The target is a cystatin domain-containing protein from Mortierellaceae.

Target sequence: MSSPGGIGKPKPIDKNHPLTKSDPDLKRILHQLSSQIQSAYIRAASIADSSPTFTPVSYATQVVAGTNYYVKLRVTQHGWNGQNCGGGKHDGKEYCHIKIFYQPWTNTTELTGISVRKTKNDPFEYDMPAP

Starting antibody Fv, with each chain numbered sequentially: VH: QVQLVQSGAEVKKPGSSVKVSCKASGYSFDLSSISWVRQAPGQGLEYLGIINIKSGYLNYNEKFKGRVTITADKSTSTAYMELSSLRSEDTAVYYCARQEIDYSPRSEDKMVWGQGTMVTVSS VL: DVVMTQSPLSLPVTLGQPASISCRSSQSLVDSRGDSQLYWFQQRPGQSPRRLIYKASIRDSGVPDRFSGSGSGTDFTLKISRVEAEDVGVYYCMQLMQIPLTFGQGTKLEIK

Structure prediction before any mutation:
């Protein structure tokens, strides 16, 4: 059984550490997968009449046949009628984790995992439910 | 529908450079990875490097890293491989190969090879 | 680098009979998605390589169903159920698990 490298040390994403500098490929990938991430979150969180948006707050990498990206997203939910609904924001702040497989030599970019109802300090895990 | 047409055969002197072109037919060039592979006479296949057009990802085989340069021109749908400081052992057929996978559920993995470009290095 | 070893290197076959080509890798070719990162190519005399099989077992469009690929991990097999005259050529396996991409030595298939 091959043994991929461990998940690297998480790096922050904020105005002092923008993705444009730290990992421009991941910035492009998150744009590329934005609707898939939204759909996966809606299914995994079992929500309805919602238009969630996501703010990346940190990420880590894992060397595999390419790169696995692990990204922590802060979740902001909006109701269908444009109202900010209390159901779209959990106590304090709500987060989810996503996992993305990126292999540029086969032109592969794939959302491979999503884990919902995370807190700010929850560590990344190797095994995330399929989206 | 996709074809890769490479530039013609070249005869070069040792110490010079060669630049092989690989022109893609089609509007999906931006979704492509183009790899470069060579085959010396009577020998097997050897990887040189790869460019992902969309992401800009570049990788060179360490064996050739100091001598190989791979570029692309989106406006002409053409990829290029330049090999510098040529030696007689660089005599080979040079191939480009294109792989396109898009994110549509109906997309299929497709791979197309160019016809090859013979590069002969002799004094 | 991942070393790819093919056997046999020369494969004479009687028309209409099966043929089998083995490919072994020095490390697992299963990626984090569970896909085997292995291609099979055919190179007919005087032609460019043509991919036959990707992800170890999936036939490319237009490849006859007499070609099949199997295996996982480090051991892979390309089979031709009934060899035809047009199958003459050299067959290569290639791994895509890590850069640099590497090929087996090739198996020359001939009609005897």
């Amino acid at each position: 059984m091959s043994s991929p490298g461990g998940i690297g040390k998480p790096k922050p994403i904020d105005k002092n550490h923008p993705l444009t500098k730290s990992d421009p490929d991941l910035k492009r990938i998150l744009h590329q997968l934005s609707s898939q991430i939204q759909s996966a979150y809606i299914r995994a969180a079992s929500i309805a009449d919602s238009s969630p948006t996501f703010t990346p707050v940190s990420y880590a990498t894992q060397v595999v046949a390419g790169t696995n990206y692990y990204v922590k997203l802060r979740v902001t939910q909006h109701g269908w009628n444009g109202q900010n609904c209390g159901g779209g924001k959990h106590d304090g702040k709500e987060y989810c984790h996503i996992k993305i497989f990126y292999q540029p030599w086969t032109n592969t970019t794939e959302l491979t995992g999503i884990s919902v109802r995370k807190t700010k300090n929850d560590p990344f895990e190797y095994d995330m439910p399929a989206p | 529908q996709v074809q890769l047409v490479q530039s013609g055969a070249e005869v070069k002197k040792p110490g010079s450079s060669v630049k092989v072109s690989c022109k893609a037919s089609g509007y999906s060039f931006d979704l492509s990875s183009i790899s470069w592979v060579r085959q010396a006479p009577g020998q097997g296949l050897e990887y040189l490097g790869i460019i992902n057009i969309k992401s800009g990802y570049l990788n060179y085989n360490e064996k050739f890293k100091g001598r190989v340069t791979i570029t692309a021109d989106k406006s002409t749908s053409t990829a290029y491989m330049e090999l510098s400081s040529l030696r007689s052992e660089d005599t080979a057929v040079y191939y480009c190969a294109r792989q396109e996978i898009d994110y549509s559920p109906r997309s299929e993995d497709k791979m197309v090879w160019g016809q090859g470009t013979m590069v002969t290095v002799s004094s | 680098d991942v070393v790819m070893t093919q056997s046999p290197l020369s494969l004479p076959v009687t028309l209409g009979q099966p043929a089998s080509i083995s490919c072994r890798s020095s490390q697992s070719l299963v990626d984090s998605r569970g896909d085997s990162q292995l291609y099979w190519f055919q190179q007919r005399p005087g032609q460019s390589p043509r991919r036959l099989i990707y992800k170890a077992s999936i036939r490319d469009s237009g490849v006859p169903d007499r070609f099949s690929g199997s295996g996982s991990g480090t051991d892979f097999t390309l089979k031709i159920s009934r060899v035809e005259a047009e199958d003459v050529g050299v067959y290569y396996c290639m791994q895509l698990m890590q850069i640099p991409l590497t090929f087996g030595q090739g198996t020359k298939l001939e009609i005897k």

All the structures and binding effects described here are predicted by computation, and none has been measured.

## Design 1: heavy-chain Y103L

Heavy-chain Y103, in CDR-H3, rests against Q32 on a helix of the target. Y103L trades its aromatic ring for a smaller, branched hydrocarbon.

The calculation favors the mutation, and this design becomes the reference, the best so far and the base for further mutations. Leucine keeps the contact with target Q32, and its backbone forms a hydrogen bond to target Q36. The smaller side chain may let the loop settle more comfortably against the helix.

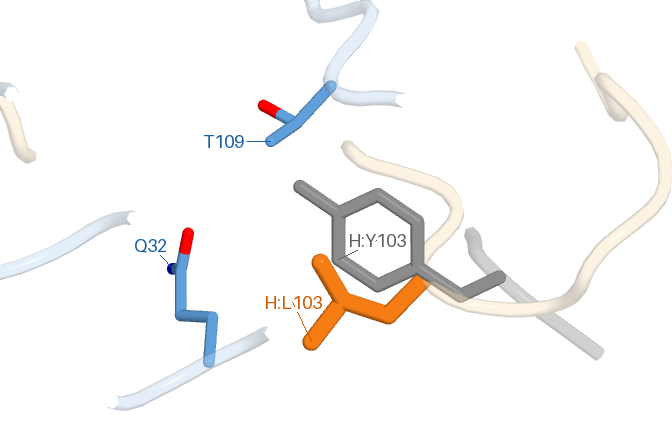
Heavy-chain Y103L, with the old side chain in gray, the new one in orange and target Q32 and T109 in blue. These views use one predicted model apiece and draw its polar contacts as dashes; only those that persist from model to model count as bonds in the text.

## Design 2: heavy-chain Q99L

Also in CDR-H3, heavy-chain Q99 hydrogen-bonds through its backbone to target N107. Q99L replaces its polar side chain with a nonpolar one.

The result is a predicted loss, so glutamine stays. The variant cannot be placed on the target with confidence, which leaves the cause uncertain. Leucine could in principle make the same backbone bond, so perhaps the glutamine side chain helps hold the loop in shape.

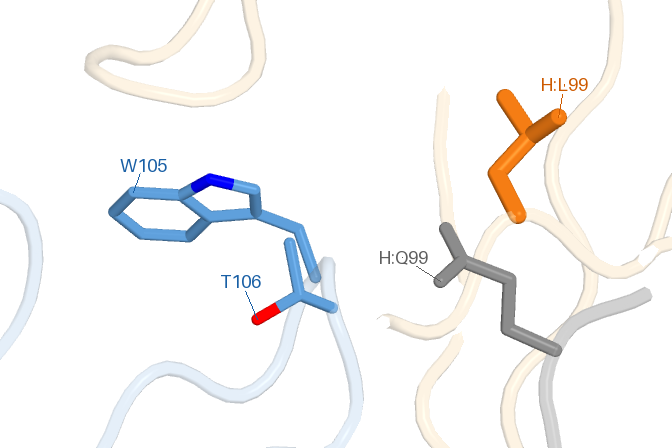
Heavy-chain Q99L overlaid on the reference pose, with target W105 and T106.

## Design 3: light-chain D31W

Light-chain D31, in CDR-L1, lies against F101 on a target strand. D31W puts a large aromatic group in place of this short acidic side chain.

This is predicted to be strongly deleterious and is not kept. No reliable model of the complex emerges. Tryptophan might seem a natural partner for phenylalanine, but it may be too bulky here, or the loop may depend on aspartate for its conformation.

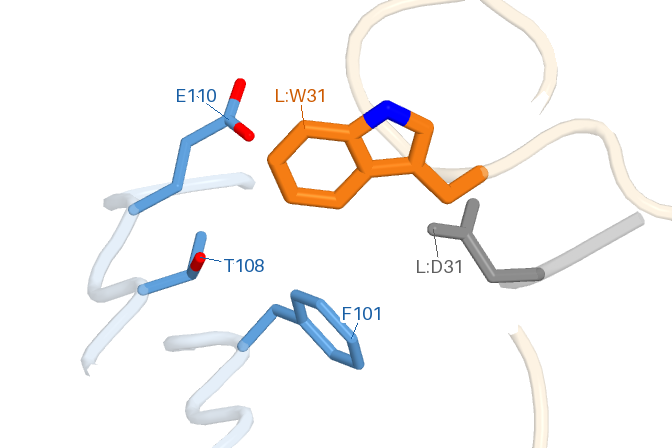
Light-chain D31W beside target F101, T108 and E110.

## Design 4: heavy-chain Y57F

In CDR-H2, heavy-chain Y57 sits against P104 and W105 in a target loop. Y57F removes only its hydroxyl group.

The change is predicted to be neutral, and the reference keeps tyrosine. Phenylalanine touches the same target residues, suggesting that the ring does the work. That fits the chemistry, since proline and tryptophan both offer good surfaces for an aromatic partner.

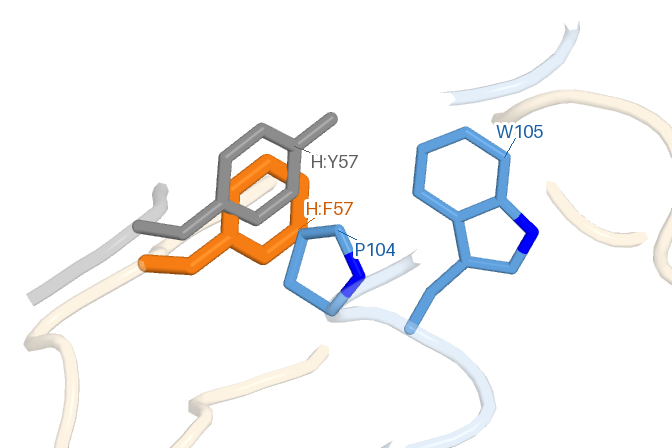
Heavy-chain Y57F with target P104 and W105.

## Design 5: heavy-chain K54Q

Heavy-chain K54, another CDR-H2 residue, contacts R28 in the target's helical region. K54Q exchanges the lysine for an uncharged amide.

The mutation brings a predicted gain and joins Y103L in the reference. Glutamine still touches target R28 and adds a hydrogen bond to target Q32. Elsewhere, heavy-chain Q99 now contacts target T106 and hydrogen-bonds to its backbone. The benefit plausibly comes from these new interactions and from removing a positive charge next to an arginine.

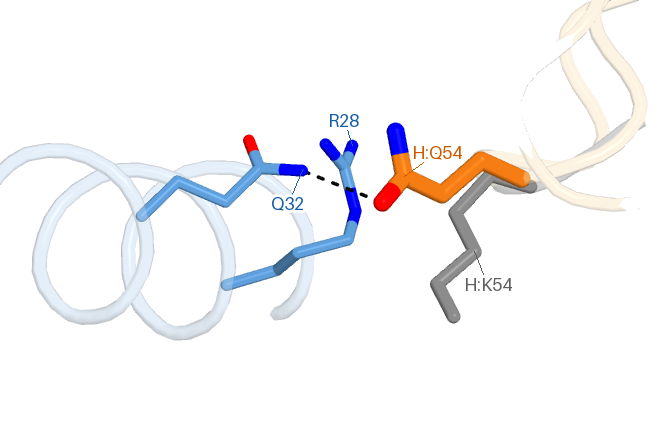
Heavy-chain K54Q with target R28 and Q32.

## Design 6: heavy-chain Y57I

Y57I returns to the heavy-chain tyrosine that lies on target P104 and W105, this time substituting a branched aliphatic side chain.

The calculation strongly disfavors it, and tyrosine remains. The binding geometry is too uncertain to read contacts from, but the comparison with Y57F is useful. Being hydrophobic is apparently not enough, and the position probably needs the reach and flat face of a ring.

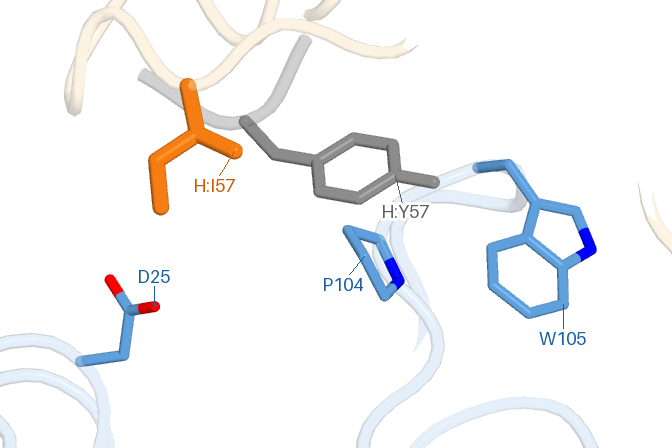
Heavy-chain Y57I overlaid on the reference pose, with target D25, P104 and W105.

## Design 7: light-chain L96V

Light-chain L96, in CDR-L3, touches target T106 and makes a backbone hydrogen bond to target W105. L96V shortens the side chain by a carbon while keeping it nonpolar.

Valine is predicted to be advantageous and is carried into the reference. It makes the same contacts as leucine, while heavy-chain Q99 loses its hydrogen bond to the backbone of target T106. The contacts therefore do not explain the gain, though a more compact residue may fit better beside the target loop.

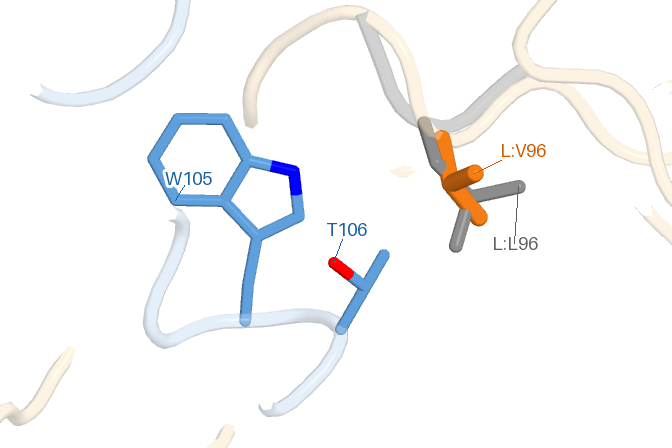
Light-chain L96V next to target W105 and T106.

## Design 8: heavy-chain D102I

Heavy-chain D102, in CDR-H3, only grazes target N107 and T109. D102I replaces its carboxylate with a branched hydrophobic group.

A large predicted loss follows, and the reference is unchanged. Without a dependable model of this complex, the reason is a guess. Aspartate often stabilizes turns and is comfortable in water, and isoleucine would fill either role poorly.

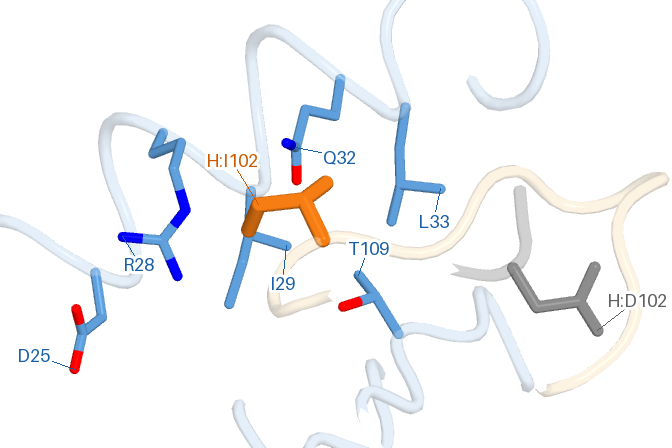
Heavy-chain D102I overlaid on the reference pose, with target residues including R28, Q32 and T109.

## Design 9: light-chain Q37Y

Light-chain Q37, in CDR-L1, forms a hydrogen bond with target Q103. Q37Y introduces a larger, aromatic side chain.

The mutation is predicted to be highly damaging and is dropped. Tyrosine lies against target F101 and Q103, and the backbone of light-chain V96 gains a hydrogen bond to Q103, but the original bond from position 37 is gone. Light-chain S32 also loses its contact with target V64 and its hydrogen bond to target N68, and light-chain R33 comes off target F101. The ring seems to win its own contacts by displacing the rest of CDR-L1.

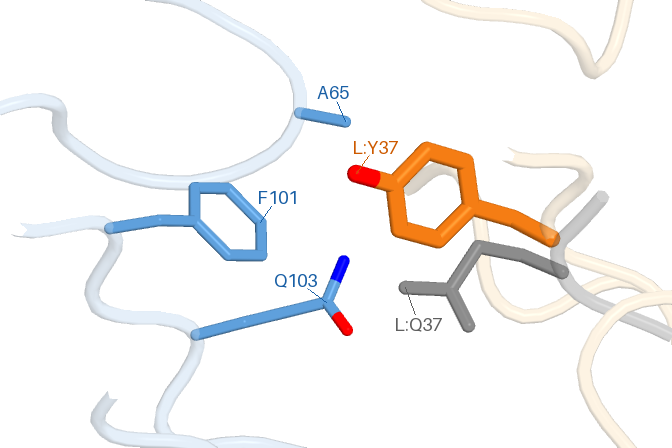
Light-chain Q37Y among target A65, F101 and Q103.

## Design 10: heavy-chain E100L

Heavy-chain E100, in CDR-H3, makes only glancing contact with target N107. E100L swaps the acid for a hydrocarbon.

The swap is predicted to be tolerated, with no clear gain, so glutamate stays. Leucine brushes target N107 just as lightly. Neither side chain appears to contribute much to the interface.

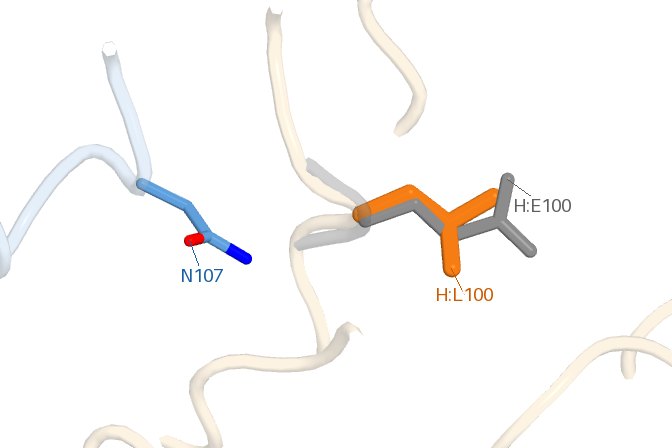
Heavy-chain E100L near target N107.

## Design 11: light-chain Y39H

Light-chain Y39, at the end of CDR-L1, just reaches target T106. Y39H gives it a smaller, more polar ring.

Histidine is heavily disfavored by the calculation and is not adopted. It has no consistent contact with the target. Losing so faint a contact hardly accounts for the size of the effect, so tyrosine may also support the neighboring antibody loops.

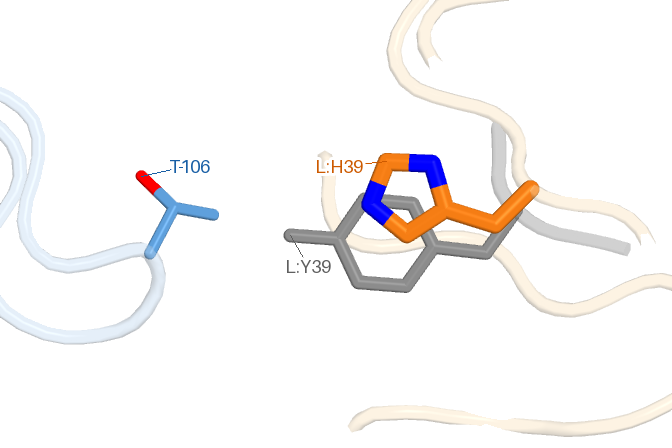
Light-chain Y39H with target T106.

## Design 12: heavy-chain N52S

Heavy-chain N52, in CDR-H2, nestles against target P104 and hydrogen-bonds to both the P104 backbone and target N107. N52S replaces its amide with a shorter, hydroxyl-bearing side chain.

The predicted loss is large, and asparagine is retained. Serine only skims target N107. New hydrogen bonds appear elsewhere: heavy-chain S33 to the backbone of target P104, the heavy-chain E100 backbone to target N107, and one between the backbones of heavy-chain S104 and target T109. They apparently cannot replace an amide that bridges both sides of the target loop.

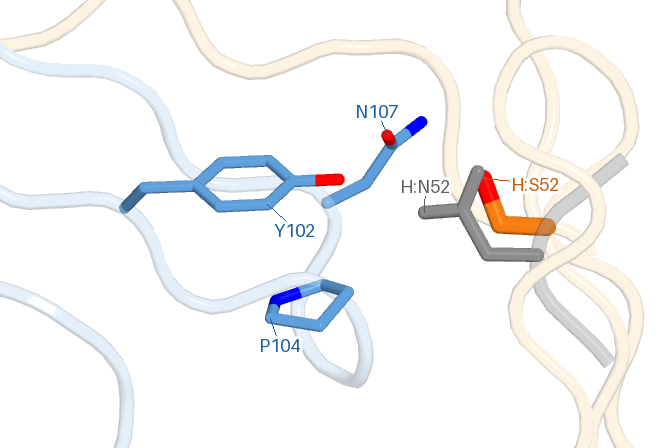
Heavy-chain N52S with target Y102, P104 and N107.

## Design 13: light-chain I99W

Light-chain I99, in CDR-L3, presses against target W105. I99W puts a second tryptophan at this contact.

This is predicted to be deleterious, so isoleucine stays. The new ring still touches target W105, and the contacts offer no clear explanation. One possibility is that the extra bulk fits awkwardly where both antibody chains already gather around W105.

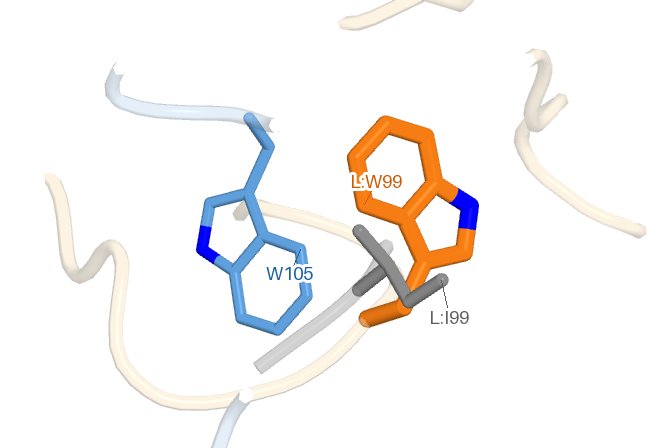
Light-chain I99W beside target W105.

## Design 14: light-chain V96N

Light-chain V96 contacts target T106, with its backbone hydrogen-bonded to target W105. V96N substitutes a polar residue of similar size.

The calculation disfavors this by a wide margin, and valine is kept. No trustworthy binding arrangement is found. Taken with L96V, the result suggests that the site prefers a side chain that is both compact and nonpolar, perhaps because an amide would be buried without hydrogen-bond partners.

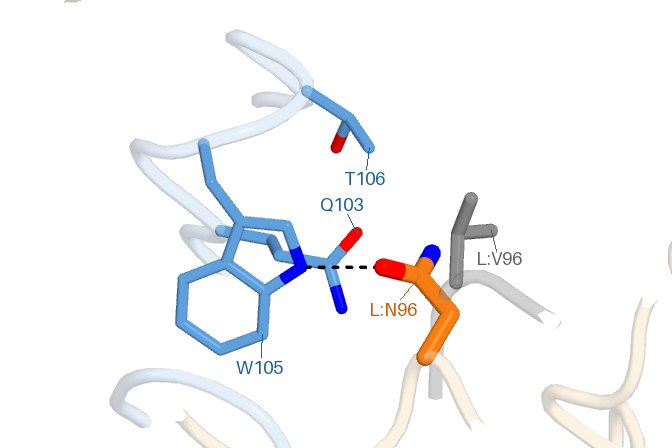
Light-chain V96N with target Q103, W105 and T106.

## What this target wants from a binder

The best design in the series is design 7, which carries heavy-chain K54Q/Y103L and light-chain L96V. The calculation strongly favors it over the starting antibody, although its interface is modelled with only moderate confidence.

Its sequence: VH: QVQLVQSGAEVKKPGSSVKVSCKASGYSFDLSSISWVRQAPGQGLEYLGIINIQSGYLNYNEKFKGRVTITADKSTSTAYMELSSLRSEDTAVYYCARQEIDLSPRSEDKMVWGQGTMVTVSS VL: DVVMTQSPLSLPVTLGQPASISCRSSQSLVDSRGDSQLYWFQQRPGQSPRRLIYKASIRDSGVPDRFSGSGSGTDFTLKISRVEAEDVGVYYCMQVMQIPLTFGQGTKLEIK

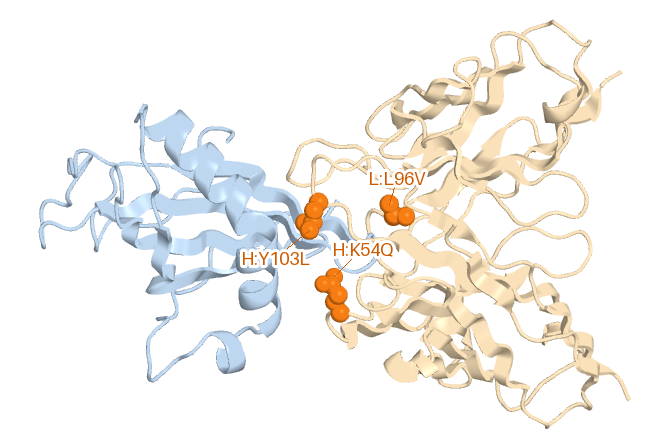
The whole complex, with the target in pale blue, the antibody in pale orange, and heavy-chain K54Q/Y103L and light-chain L96V as orange spheres.

The predictions favor a binder built around the target stretch from P104 to N107. Heavy-chain I50 and Y57 and light-chain I99 surround target W105 with hydrophobic surface. Heavy-chain position 57 does best with an aromatic ring, light-chain 99 with isoleucine over tryptophan, and light-chain 96 with a compact nonpolar residue beside target T106. The amide of heavy-chain N52 supplies hydrogen bonds to this stretch, as do the backbones of heavy-chain L31 and Q99 and light-chain V96.

On the helical flank, the predictions favor uncharged glutamine at heavy-chain 54, next to target R28 and Q32, and leucine at heavy-chain 103, which in this design lies against target Q32 and T109. On the strand flank, light-chain Q37 and S32 hydrogen-bond to target Q103 and N68 respectively, while light-chain R33 rests on target F101 and T112 and forms a salt bridge with E110.

The calculations argue against large aromatics at light-chain 31 and 37, serine at heavy-chain 52, leucine at heavy-chain 99 and asparagine at light-chain 96. They also counsel care with residues that hardly touch the target: heavy-chain E100 tolerates leucine, but heavy-chain D102I and light-chain Y39H each bring a large predicted loss.